Designing a minibinder against a helix-turn-helix protein

The target was a helix-turn-helix type 11 domain-containing protein from Bacillales.

Target sequence: MTKLSPRLVEEVTKVAVQAAIEYLEKQEKAKKKNKVDRRLRNIKLLLRNYRSLKKHCEGLKEDIIELDEALALDEFNTDTLAIESIKKSKKRTIAMIRFVDQMLEVYRIMCEVSGKEEDRRRYRAVYLLYISEQKIGAEKIARALSTNLRTVYKDVDNASKALAVLVFGIDSIRFAD

Starting binder sequence: SYKAFDNMTDEQEKALQKFIKEAEKELKEAKESGDPKKFKRVVWKLLIKLTELIKTNFPEVLKKIDQ

The two are predicted to dock like this:
Amino acid sequence: MTKLSPRLVEEVTKVAVQAAIEYLEKQEKAKKKNKVDRRLRNIKLLLRNYRSLKKHCEGLKEDIIELDEALALDEFNTDTLAIESIKKSKKRTIAMIRFVDQMLEVYRIMCEVSGKEEDRRRYRAVYLLYISEQKIGAEKIARALSTNLRTVYKDVDNASKALAVLVFGIDSIRFAD
Amino acid sequence: SYKAFDNMTDEQEKALQKFIKEAEKELKEAKESGDPKKFKRVVWKLLIKLTELIKTNFPEVLKKIDQ
């Protein structure tokens, strides 16, 4: 309350995301639920294929793909994600993985900055299940995080919803309730 | 409410304030453009810049170091 510093970091994060949500929410209010469902499907498909896409890019120079080029990918602006089509182009695969890696890092930082153990556990769960080099099953994740299987699935679902907003849905989801 | 930001140095605070000022300007310009795709790209770029600012100027947040 009397401290300016925590508010400044929270405000910058909220300003960037909140402004995007408010501006774009007005334009797409009537289609919001249907878009949320498709985006959740797309992020789950992307996460399930993350390791395959990452391996497909192995040995390629990701610094060749500029951030603006990755952000302009049609796949992030359509309702249907086509993993097989992306894999036919090494350039598009690299661009997609670069963008996804950036948004995963954004999500990690947001979870760390929040200071809430629940947020950090959500990131760890989705990371271990889909992102880490060695895949780790949900029961092992539950033991590693000192929690139960039901909570691991809830953590992954909640993380997936947040990532769906970051990757596909900045324009249509209210951030942080 | 987050301890990592309770004890910012002057350099950390100046870096954050500079980012906030630039972010507000870029978001305003993107909003006035009336182009939702441009606005979305600006938001993504600002989120990425913020993570880089935190990594560079607030490494203790990422290590969970008590200051």

All structures and effects on binding described here were predicted by computation, and none was tested in an experiment.

The first round made the change M8->I in a binder loop, and the variant scored about level with the starting design. Methionine had rested against target S5, whereas isoleucine met the neighboring L4, and binder L50 lost contact with target V12. The starting design remained the parent sequence.

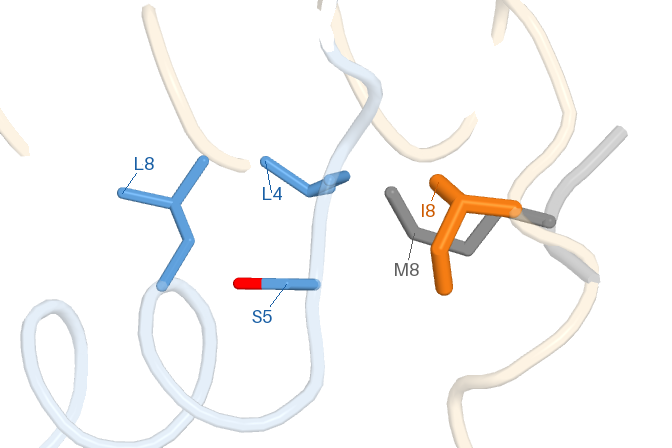
Binder M8->I, with the old side chain in gray, the new one in orange, and target L4, S5 and L8 in blue. These views use one predicted model apiece and draw its polar contacts as dashes; only those that persist from model to model count as bonds in the text.

Round two combined F5->L, I20->W and T51->Y, and underperformed badly in silico. Binder F5 had touched target V9 and V113, binder I20 target L8 and V12, and binder T51 target V106 and I109. The variant could not be placed reliably on the target. The new rings may have crowded the interface, but no single change could be blamed.

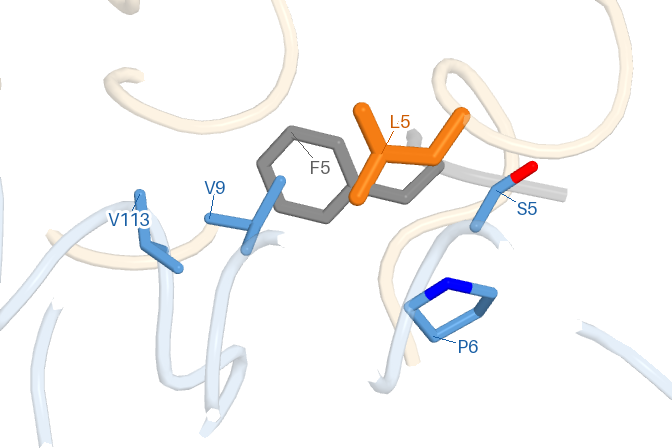
F5->L near target S5, P6, V9 and V113, with the variant overlaid on the earlier pose.

Next came P36->E in the binder's second helix, which scored above the parent sequence and was carried forward. Proline had made no steady contact, and glutamate sat near target D171, a pairing of like charges that hardly explained the gain. However, binder F39 now met target S172, so removing proline perhaps let the helix settle more favorably.

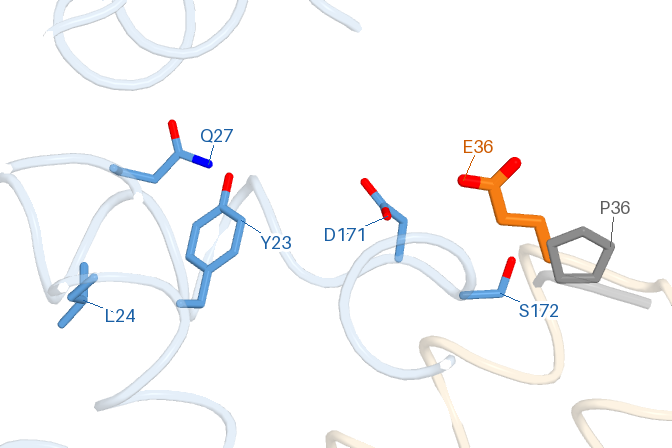
P36->E with target Y23, L24, Q27, D171 and S172.

In round four, E13->S in the first helix made little difference to the prediction and was not kept. Glutamate had no consistent partner in the parent sequence, serine only grazed target L4, and binder F39 came away from target S172.

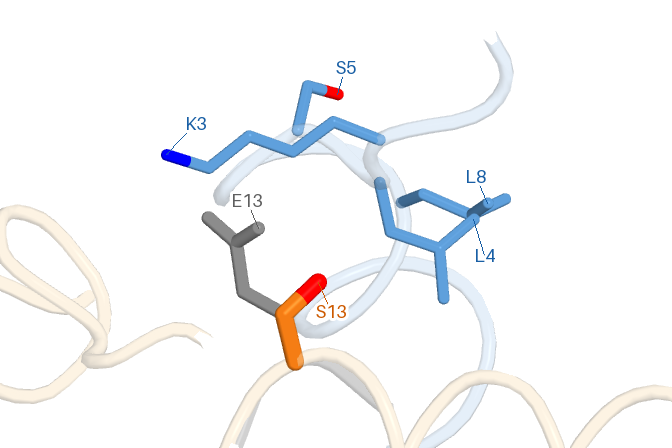
E13->S beside target K3, L4, S5 and L8.

Round five brought I20->M, K40->R and I65->S, which together far outperformed the parent sequence in silico and were all kept. Binder position 20 gave up target L8 and V12, while arginine preserved lysine's hydrogen bond to target N77 and contact with target I170. In the third helix, I65 had leaned on target R108 and Y123, whereas serine merely brushed target E112 and R124. The binder shifted, its F19 and L47 leaving target V12 and A16, and its E36 gained a hydrogen bond to the backbone of target S172. The new placement may explain the gain, but the three contributions could not be separated.

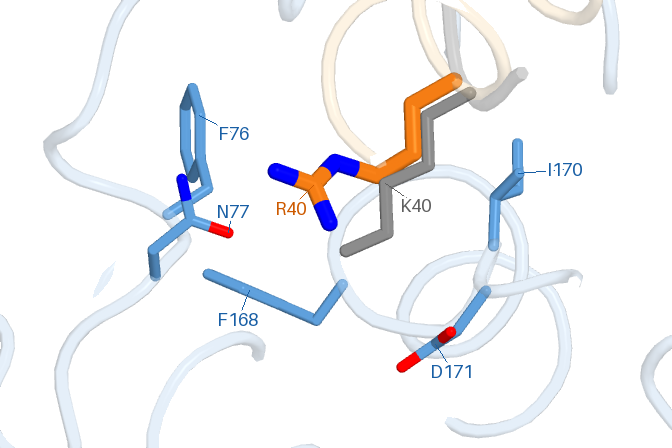
K40->R among target F76, N77, F168, I170 and D171.

With F5->M, a loop change, round six scored far below the new parent sequence. Phenylalanine had lain against target V113, but methionine scarcely reached target P6. The binder moved, gaining contacts with target L8 and V12 while its E36 and F39 lost target S172. The ring probably helped anchor the loop.

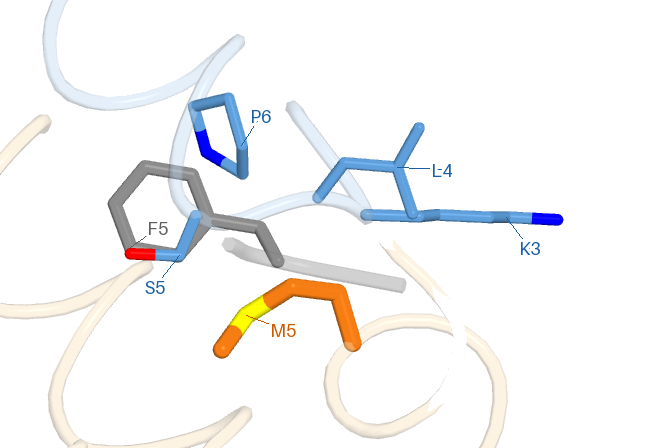
F5->M near target K3, L4, S5 and P6, with the old binder overlaid on the new pose.

Round seven tried T9->L, also in a loop, and it underperformed heavily in silico. Neither side chain held a steady target contact, so the effect seemed indirect. The binder again gained contacts around target L8 and V12 and let go of target S172, and the salt bridge from binder K37 to target D74 broke.

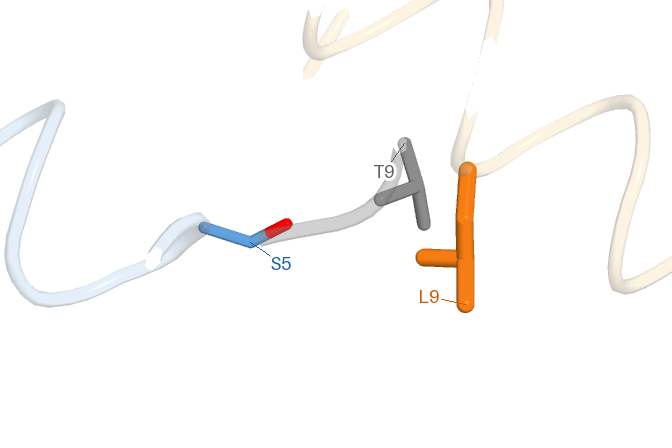
T9->L shown with target S5.

L50->F, in the second helix, outperformed the parent sequence in silico in round eight and was adopted. Leucine had lacked a steady partner, whereas phenylalanine reached target V113. The larger ring plausibly buried more of this nonpolar surface.

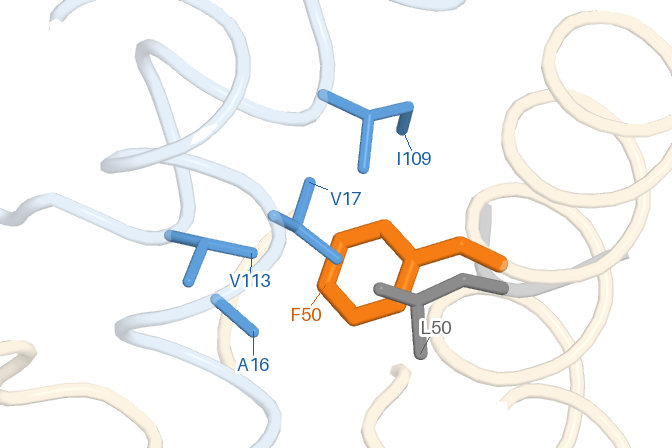
L50->F with target A16, V17, I109 and V113.

In round nine, R40->T scored far below the parent sequence. Arginine had lain against target N77 and I170 and hydrogen-bonded to the backbone of both, as well as that of target F76. Threonine kept only the packing against target I170, and the shifted binder lost its bonds to target S172 and D74. This site appeared to need a long hydrogen-bond donor.

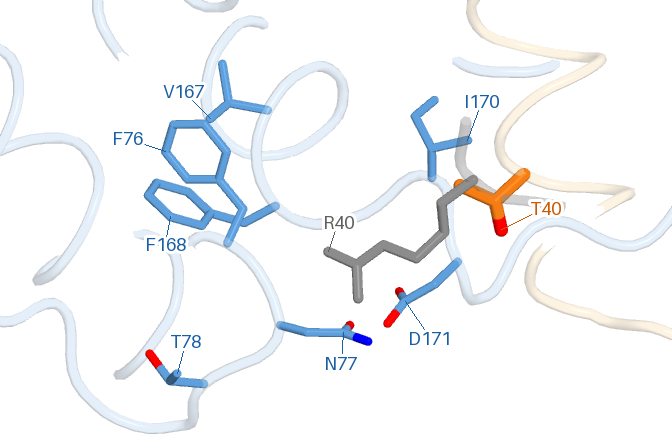
R40->T among target F76, N77, T78, I170 and D171.

Round ten grouped S1->L, K37->M and V61->N, and the trio underperformed in silico. Binder position 1 still only skimmed the target. Methionine at 37 stayed against target N77 but could not form lysine's salt bridge with target D74, and asparagine at 61 loosened the third helix's contact with target E112. A new backbone hydrogen bond between binder A4 and target V113 apparently did not compensate.

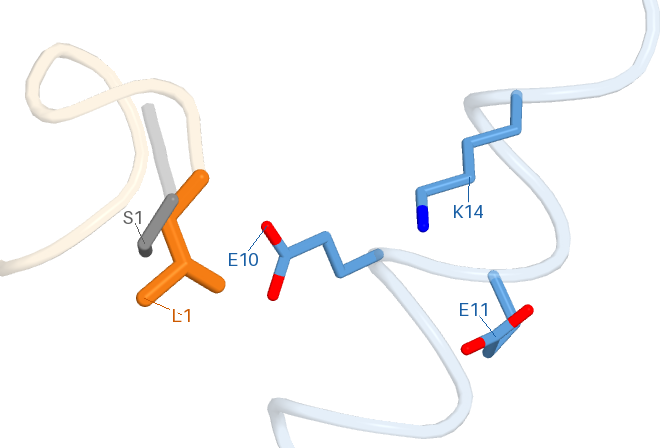
S1->L beside target E10, E11 and K14.

For round eleven the change was L47->F in the second helix, which scored below the parent sequence. Leucine had touched target V106, and phenylalanine added target M110 and L166, but neighboring binder I48 lost target Q102. Despite its extra contacts, the ring may have been too bulky for the helix to sit well.

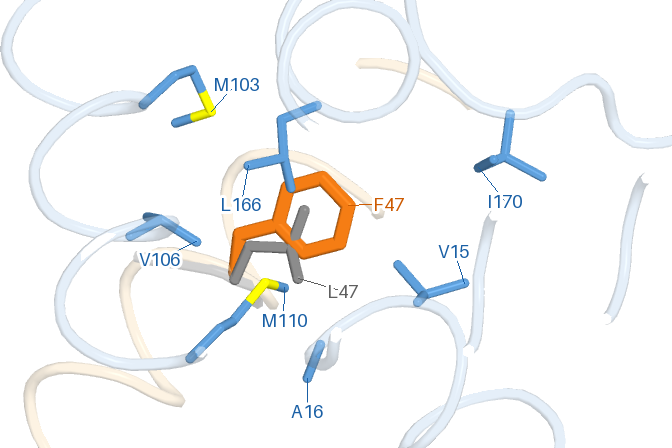
L47->F with target M103, V106, M110 and L166.

Y2->H, L16->I and L47->D came together in round twelve and underperformed by a wide margin in silico. Binder Y2 had touched target K14, V113 and S114 and hydrogen-bonded to target Q18, while binder L16 had no steady partner. No dependable arrangement emerged for the variant. Replacing leucine with a charge beside target V106 was a plausible cause, though it was not tested alone.

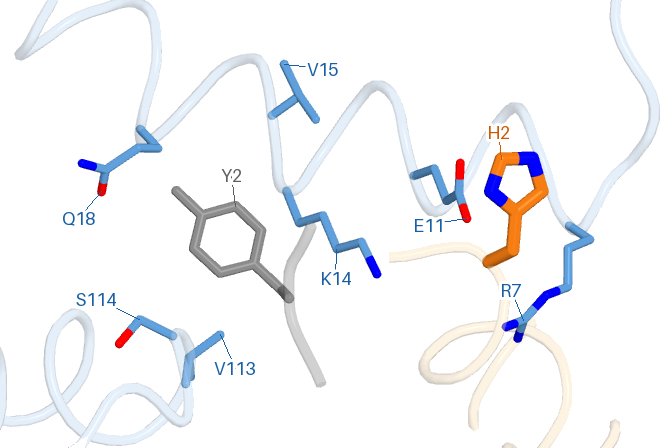
Y2->H near target K14, Q18, V113 and S114, with the variant overlaid on the earlier pose.

Round thirteen made the single loop change Y2->E, and it scored below the parent sequence. Glutamate traded all of tyrosine's partners for target P6, the binder moved, and its K37 parted from target D74. Tyrosine's combination of a broad ring and a hydroxyl seemed better suited to this partly polar surface.

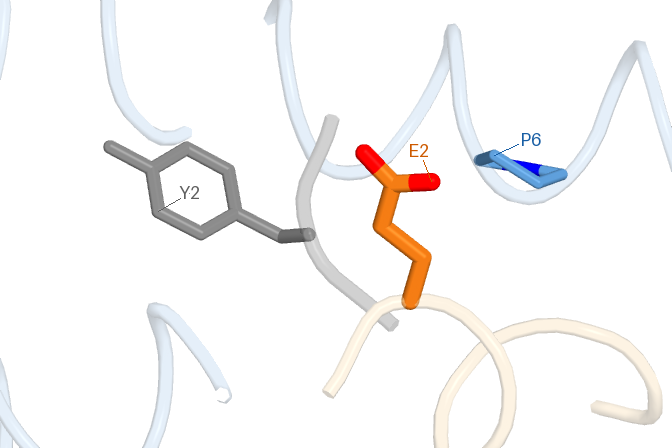
Y2->E near target P6, with the old binder overlaid on the new pose.

In round fourteen, K37->S scored on a par with the parent sequence, which was retained. Serine gave up the salt bridge with target D74 and only brushed target N77, where lysine had rested. The bridge therefore looked dispensable, and its loss alone probably did not explain the earlier setbacks.

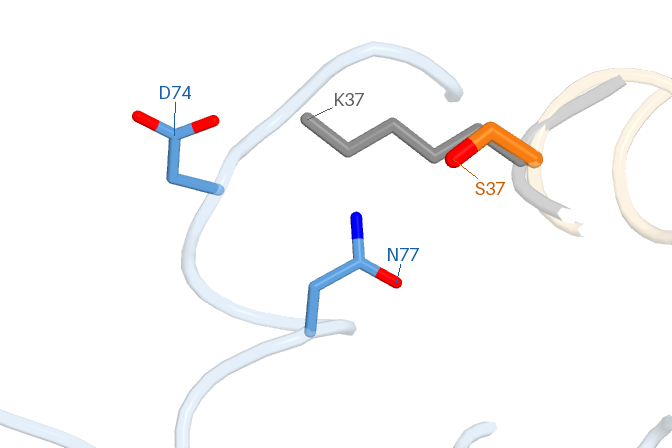
K37->S beside target D74 and N77.

Round fifteen combined Y2->F, R40->Q and W44->G, and scored far below the parent sequence. Binder W44 had nestled among target L71, F76, N77, F99, M103 and I170 and hydrogen-bonded to the backbone of target L166, whereas glycine just grazed target L67. Glutamine lost arginine's backbone bonds, and phenylalanine kept target V113 and S114 but lost the bond to target Q18. The binder also shifted. Emptying the tryptophan pocket was probably costly, although its share remained unknown.

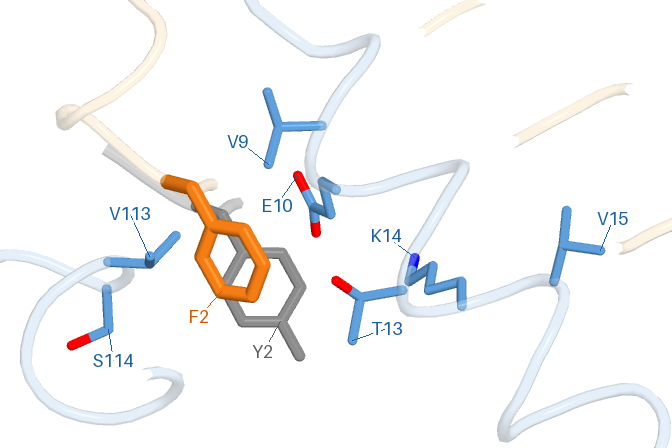
Y2->F with target T13, K14, V113 and S114.

With D6->E, M20->Q and T51->A, round sixteen underperformed in silico. Binder position 6 went from no steady contact to brushing target M1, and alanine kept threonine's partners, target V106 and I109. Binder M20, which by now lay against target V9, E10 and T13, gave way to a glutamine on target V12. As the binder shifted, its R40 gained a salt bridge with target D171, but its E36 lost the hydrogen bonds to target S172, which may have mattered more.

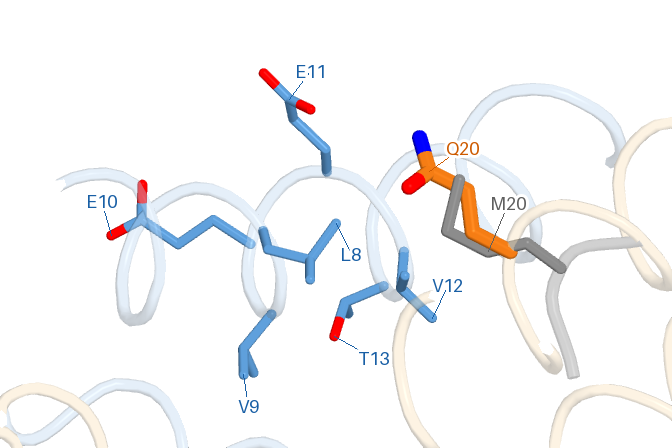
M20->Q among target V9, E10, V12 and T13.

The best design overall came from round eight. It carried I20->M, P36->E, K40->R, L50->F and I65->S, and scored far above the start, with a confidently predicted interface.

Final binder sequence: SYKAFDNMTDEQEKALQKFMKEAEKELKEAKESGDEKKFRRVVWKLLIKFTELIKTNFPEVLKKSDQ

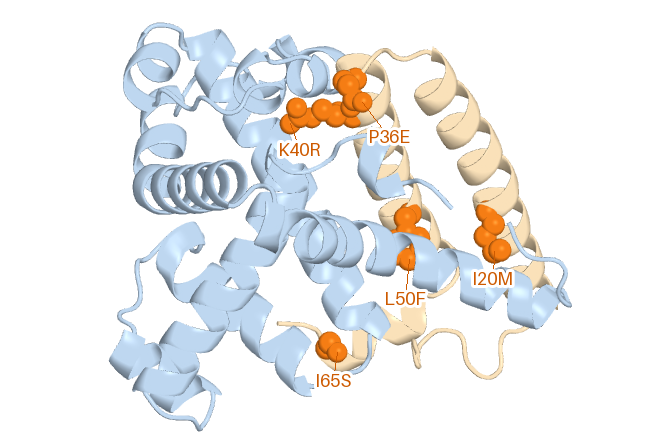
The final complex, with the target in pale blue, the binder in pale orange, and side chains that differ from the start as orange spheres.

The predictions favored a binder whose second helix laid a largely nonpolar face on the target. They supported a modest hydrophobic side chain at 47, against target V106, and an aromatic ring at 50, against target V113. Binder W44 filled a mostly hydrophobic pocket, though it was never changed alone, and the unvaried V43, I48 and I54 extended that face. Among polar positions, the models favored arginine at 40 to reach the target backbone and glutamate at 36, which came to bond with target S172. In the binder's loop they preferred tyrosine at 2, phenylalanine at 5 and threonine at 9, while M20 and S65 were supported only as part of a group.

The same predictions argued against shortening binder R40, enlarging L47, removing the loop's rings or putting leucine at 9, and less directly against a charge at 47 or glycine at 44. Extra contacts were no guarantee of better predicted binding, particularly when they came with the loss of the binder's hold on target S172.